Mutational series of a nanobody against a TRAM domain

The target was the TRAM domain of tRNA-2-methylthio-N(6)-dimethylallyladenosine synthase from Cupriavidus taiwanensis.

Target sequence: QGMVGTVQRILVEGPARKDPTELHGRTENNRVVNFALPGVPQAGRDRLVGQLVDVSITQAFPHSLRGEIVV

Starting nanobody, numbered sequentially along the chain: QWQLVESGGGLVQAGGSLRLSCTASGFTVSSYNNAWYRQTAGNEREWVAFIFAIDLKIYAKSVKGRFTISRDNAKNTVYLQMNSLKPEDTAVYYCATEEPNEELDTSIFYWGQGTPVTVSS

Predicted complex (target, then binder):
């Protein structure tokens, strides 16, 4: 099922595993989404944990998705 | 020199509303992250709401759904709309701007003088 090109609501869970300057979260159907927040320092990234954000999905991988935040 | 000046505090009955304003000088509010904090006597400042330079907004659990942070770039002003006020919202409210230092992975916070809010039952 192609999720690339869709906007998904993500519950932010914490820093991305491979890159601590990025965040990860999960869709309602429990898919992992990694996304960057250019220009947001670590203190701001930490405040996003537990928040719902919208992310436009740009890439899909076997075990995760990647996207760009939508404001 | 960067300055932040809060206004709009006062006395209000529970269930009422107030709108706080924070006018900035020396910088453009939309270029930085902005926040509202509050403080009661004898306690540390508590984060209330945050608006990122990218216009993403987040709220403390205790105020989500009742408070709204926003800004008006033409007036260089950040707002906190506080609805459905409760006595536990009584505090001095501070506006803050976060200037990041990505080389050190730290931030410098600039603070206003505070505006007191009292919510009577």

All structures and binding outcomes described here were predicted by computation, and none was measured.

The first candidate combined F50Y and L56N in the binder's CDR2 with S107I in CDR3. Its parent, the starting design, could not be placed reliably on the target, so the original residues had no assignable contacts. The candidate scored below the parent and was dropped. Its own placement was also uncertain, leaving the result unexplained.

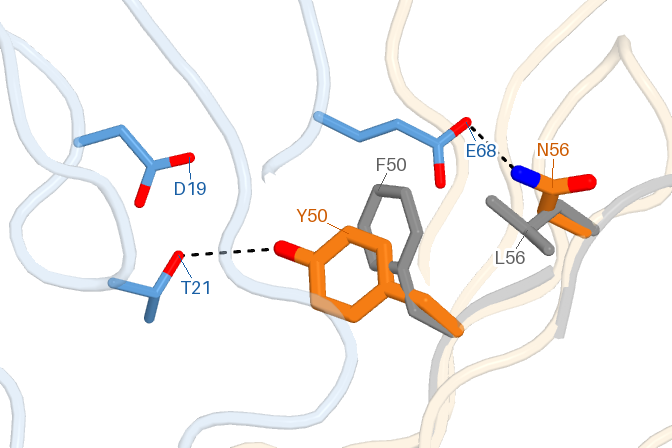
L56N and F50Y near target Asp19, Thr21 and Glu68, with the parent overlaid on the candidate's pose, old side chains in gray, new ones in orange and target residues in blue. These views use one predicted model apiece and draw its polar contacts as dashes; the text counts only contacts that most of the models share.

D55I and I58H changed two other CDR2 residues whose partners were likewise undefined. The predicted effect was negative, and the starting design remained the parent. Again no dependable binding mode emerged from which to judge either mutation.

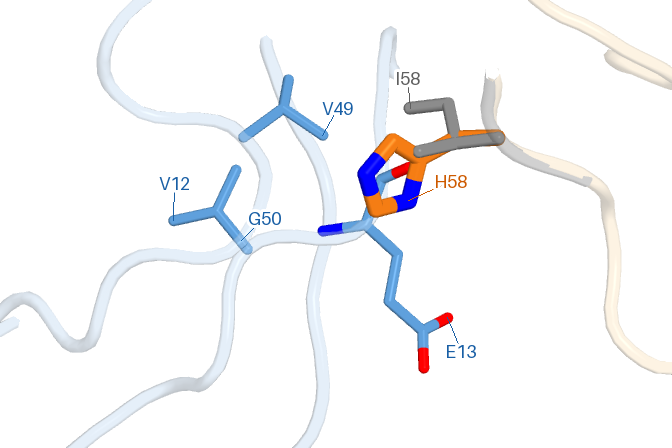
I58H near target Val12, Glu13, Val49 and Gly50, with the parent overlaid on the candidate's pose.

F52Y added a hydroxyl to binder Phe52, another CDR2 residue without defined contacts. This candidate scored far above the starting design and became the parent. The nanobody now adopted a well-defined pose, in which Tyr52 lay against target Val40, Gly44 and Leu48 and formed a hydrogen bond to the Gly44 backbone. The ring probably covered the nonpolar surface where a target loop meets a helix, while the hydroxyl supplied a directional anchor that phenylalanine lacked.

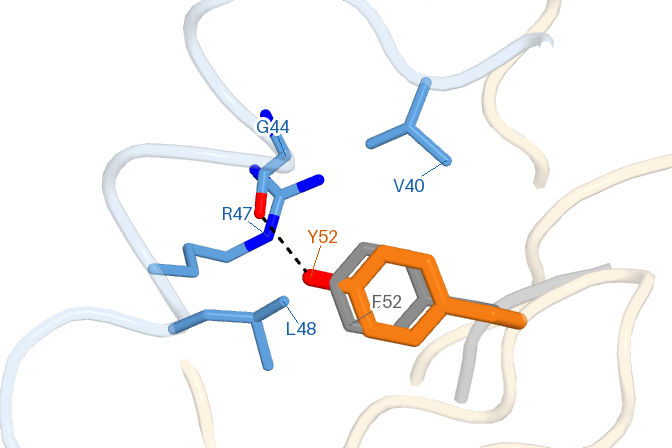
F52Y with target Val40, Gly44, Arg47 and Leu48.

I54L altered a CDR2 isoleucine that rested against target Ile69. By the model, the candidate was less likely to bind, and it was not kept. Binder Leu54 only grazed target Leu37, Pro38, Val40, Ile69 and Val71. The two side chains are equal in size but branch at different atoms, so shape appeared to matter here beyond hydrophobicity alone.

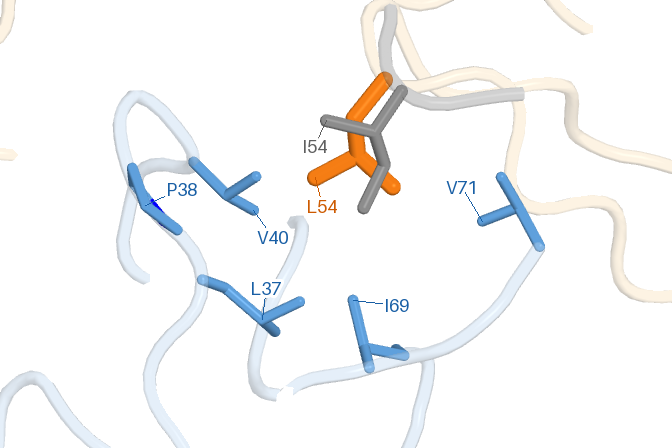
I54L with target Leu37, Pro38, Val40, Ile69 and Val71.

The next candidate carried F50Y, Y52T and D105M. In the parent, binder Phe50 leaned on target Arg47, and Tyr52 held its site at target Gly44. Asp105 in CDR3 contacted target Gln42, hydrogen-bonded to its backbone and formed a salt bridge with target Arg45. The combination was predicted to be severely damaging, and the model could no longer position the binder with confidence. Loss of either the aromatic anchor or the charge pair could have contributed, but their shares could not be separated.

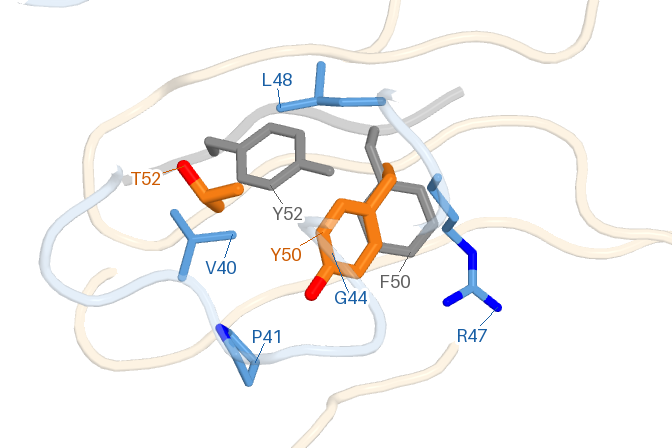
Y52T and F50Y with target Val40, Pro41, Gly44, Arg47 and Leu48.

Y52T was then made alone, replacing the ring that met target Val40, Gly44 and Leu48. It scored far below the parent and gave no reliable complex, so this mutation was sufficient to unsettle the pose. Threonine also carries a hydroxyl, but its short side chain presumably could neither reach the target backbone nor fill the space left by the ring.

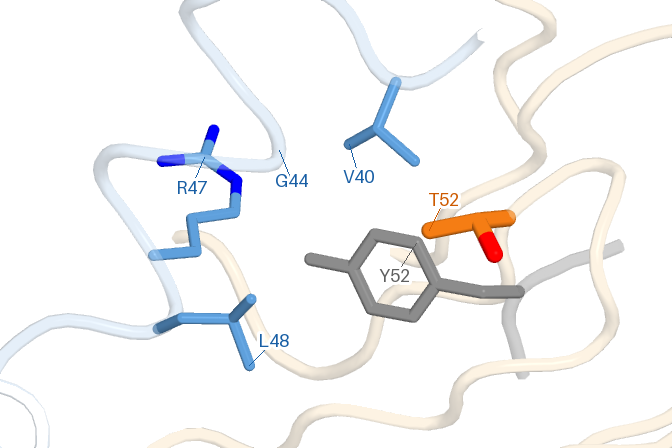
Y52T with target Val40, Gly44, Arg47 and Leu48.

T106L and F109D changed two CDR3 residues that lightly touched target Pro41 and Arg47, respectively. The modelled interface deteriorated, and the parent was retained. Binder Leu106 brushed target Ala43, while Asp109 found no consistent partner. Binder Asn33 gained a hydrogen bond to the backbone of target Gly39, but the bond from Tyr52 to target Gly44 disappeared, as did the packing of binder Leu56 and Pro100 on target Leu48 and Pro41. These scattered changes suggested that peripheral mutations had shifted the seating of the whole binder.

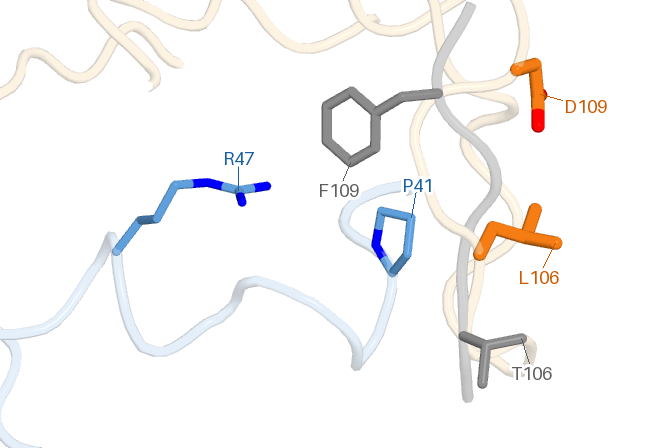
T106L and F109D with target Pro41 and Arg47.

Y52S, I54L and P100Q were introduced together. They replaced the anchoring tyrosine, the isoleucine beside target Ile69, and a CDR3 proline that lay on target Gly39 and Pro41. The predicted effect was strongly negative, and the binding mode became uncertain. The result for Y52T made the missing ring a plausible cause, although I54L had been unfavorable alone and P100Q may have added to the loss.

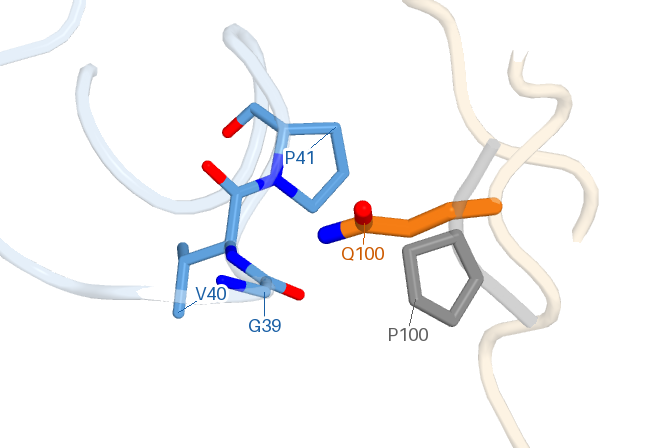
P100Q with target Gly39, Val40 and Pro41, with the candidate overlaid on the parent's pose.

Y52H and F109R exchanged the tyrosine bonded to target Gly44 and the phenylalanine at the edge of target Arg47. The model rated this candidate much less likely to bind and settled on no clear pose. Histidine may have been too small and polar to stand in for tyrosine, and binder Arg109 may have been repelled by target Arg47. Neither explanation was tested separately.

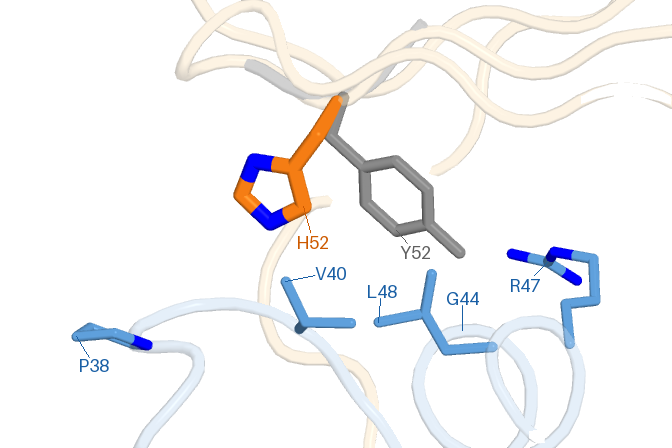
Y52H overlaid on the parent's pose, with target Pro38, Val40, Gly44, Arg47 and Leu48.

P100S and S107E both fell in CDR3, where Pro100 covered target Gly39 and Pro41 and Ser107 made marginal contact with that same target proline. The pair scored far below the parent. The pose became unreliable even though binder Tyr52 was intact, so that anchor was not enough by itself. Removing proline may have loosened the loop and its packing, but the added glutamate could also have been responsible.

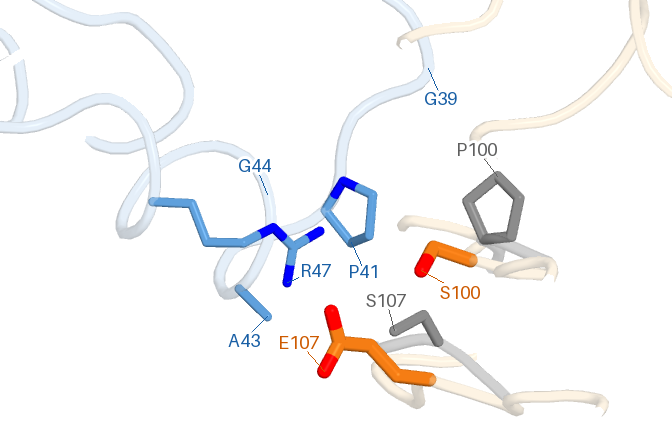
S107E and P100S overlaid on the parent's pose, with target Gly39, Pro41, Ala43, Gly44 and Arg47.

I58L changed a CDR2 side chain that sat against target Arg47, Leu48 and Gln51. It was predicted to be damaging and was discarded. Binder Leu58 still met target Leu48 and Gln51 but no longer packed against Arg47. In CDR3, Glu98 gained contact with target Pro41, while Asp105 lost its packing on target Gln42. Moving the branch point apparently altered the fit enough to affect a second loop.

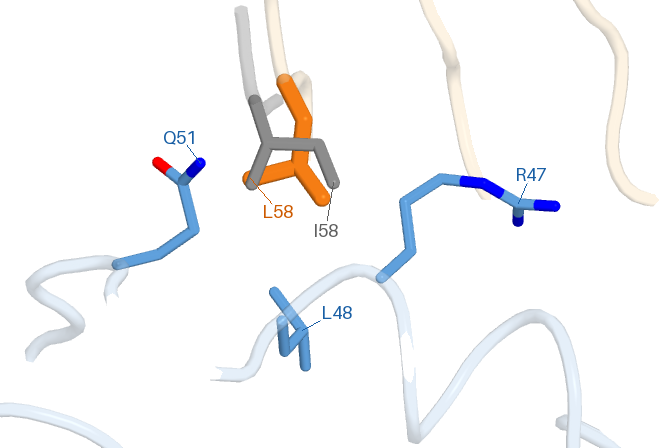
I58L with target Arg47, Leu48 and Gln51.

I58K put a charged residue in place of the same isoleucine, next to target Arg47, Leu48 and Gln51. The modelled interface deteriorated sharply, and no trustworthy pose remained. A positive charge was probably ill suited to a site bordered by an arginine and a nonpolar leucine, which would explain a larger penalty than that of I58L.

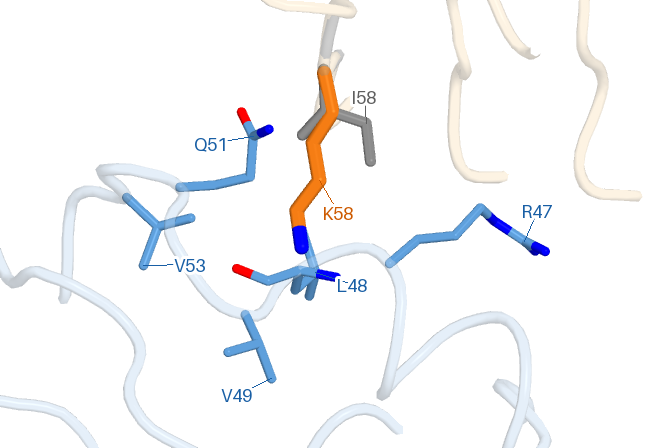
I58K overlaid on the parent's pose, with target Arg47, Leu48, Val49, Gln51 and Val53.

K57L and E102L replaced two charged residues with leucine. Lys57 in CDR2 had no stable contact with the target, whereas Glu102 in CDR3 touched target Gly39 and hydrogen-bonded to its backbone. The predicted effect was strongly positive, and both mutations joined F52Y in the new parent. Binder Leu57 remained without a steady partner, while Leu102 gave up the hydrogen bond and lay across target Gly39 and Pro41. A nonpolar side chain plausibly suited this glycine and proline surface better than a carboxylate, which is costly to remove from water. An indirect contribution from K57L could not be excluded.

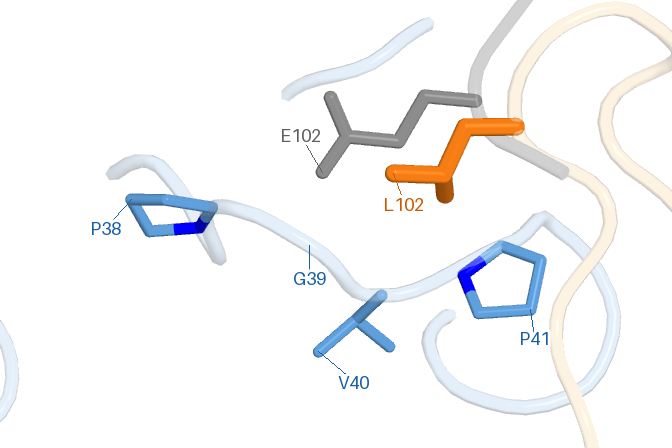
E102L with target Pro38, Gly39, Val40 and Pro41.

N33W enlarged a CDR1 residue that only skimmed target Arg47. The candidate scored far below the new parent and could not be placed with confidence. Tryptophan may have crowded the residues around that arginine, in which case the light contact made by asparagine had not signalled spare room.

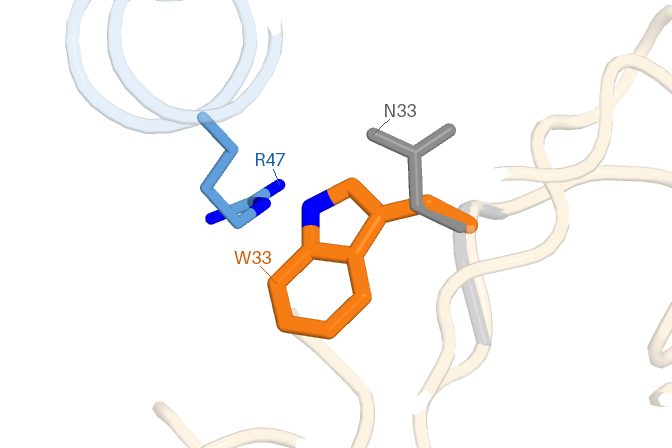
N33W overlaid on the parent's pose, with target Arg47.

Another candidate combined F50E, I58V and T106E. Binder Phe50 and Ile58 both contacted target Arg47, with the isoleucine also reaching target Leu48 and Gln51, while binder Thr106 grazed target Pro41. The modelled interface improved, and all three mutations were carried forward. Binder Glu50 stayed against target Arg47 and added a salt bridge to it. Val58 kept the contacts with target Leu48 and Gln51, and Glu106 remained at the fringe of target Pro41. Elsewhere, binder Tyr52, Ile54 and Leu56 gained packing on target Leu48, Val71 and Val53, respectively. The charge pair was a likely source of the gain, and valine, smaller than isoleucine but similarly branched, may have let CDR2 settle closer. None of the three mutations was tested alone.

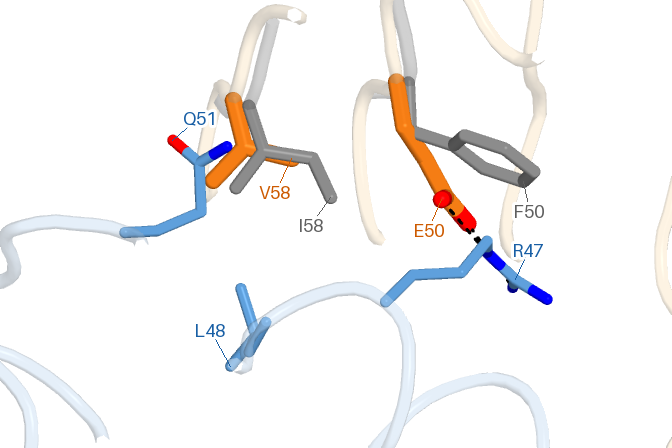
I58V and F50E with target Arg47, Leu48 and Gln51.

Y52S and Y59N replaced two CDR2 tyrosines. Tyr52 still occupied its site on target Val40, Gly44 and Leu48, and Tyr59 used its backbone to hydrogen-bond with target Gln51. By the model, the candidate was far less likely to bind, and its pose was unresolved. Every candidate that removed binder Tyr52 had behaved this way, which pointed to Y52S. Asparagine could in principle preserve a backbone bond at position 59, but its separate effect was unknown.

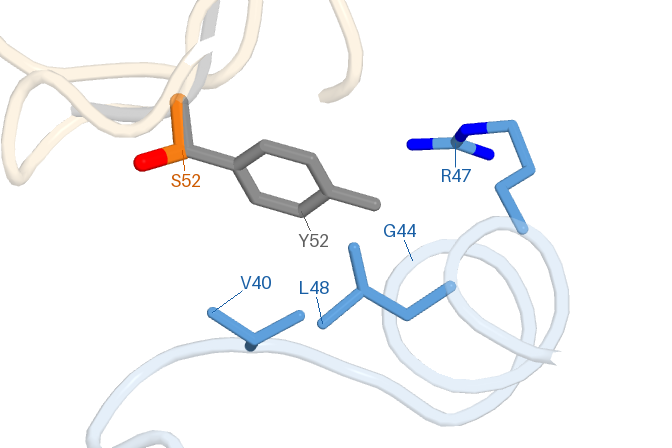
Y52S overlaid on the parent's pose, with target Val40, Gly44, Arg47 and Leu48.

F109L changed the CDR3 phenylalanine, which in this parent rested on target Ala43 and Arg47. The candidate scored below the parent and was not adopted. Binder Leu109 made no lasting target contact, and binder Glu50, Leu56 and Glu98 lost their packing on target Arg47, Ile69 and Pro41, respectively. The broad ring probably reached the target helix where leucine could not, helping to steady the rest of the interface.

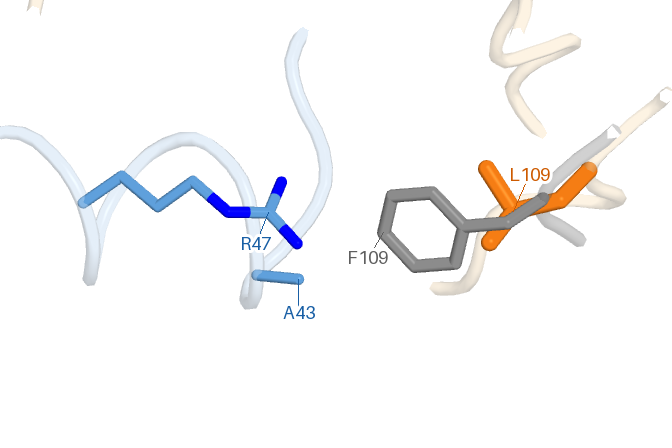
F109L with target Ala43 and Arg47.

The best design overall carried F50E, F52Y, K57L, I58V, E102L and T106E. It scored far above the starting design and had a confidently predicted interface.

Final sequence: QWQLVESGGGLVQAGGSLRLSCTASGFTVSSYNNAWYRQTAGNEREWVAEIYAIDLLVYAKSVKGRFTISRDNAKNTVYLQMNSLKPEDTAVYYCATEEPNLELDESIFYWGQGTPVTVSS

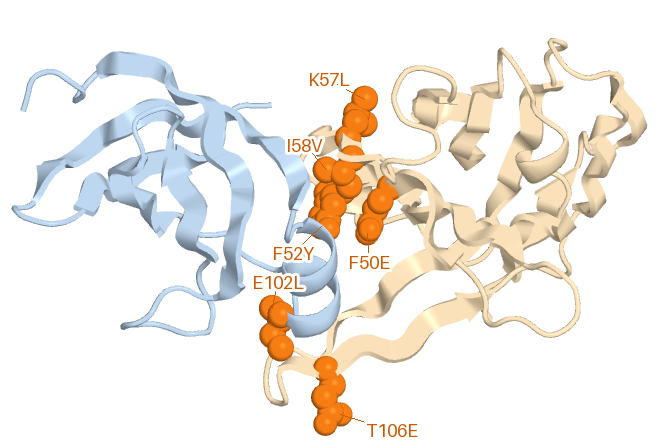
The final complex, with the target in pale blue, the binder in pale orange and the side chains that differ from the start as orange spheres.

Taken together, the predictions favored a binder anchored by tyrosine at position 52, with its ring on target Val40, Gly44 and Leu48 and a hydrogen bond to the Gly44 backbone. Beside it, the aliphatic binder residues Ile54, Leu56 and Val58 covered target Leu48, Val53, Ile69 and Val71, and the backbone of binder Tyr59 bonded to target Gln51. The target loop at Gly39 and Pro41 was matched by nonpolar Pro100 and Leu102 in CDR3. The target's arginines took acidic partners, with binder Glu50 and Glu98 paired to Arg47 and binder Asp105 to Arg45, while the binder's aromatic Trp47 and Phe109 also lay against target Arg47.

The predictions argued against smaller residues at binder position 52, leucine at 54 or 58, lysine at 58, tryptophan at 33 and loss of the ring at 109. They also favored keeping binder Pro100 and Asp105, although that evidence came only from combined mutations.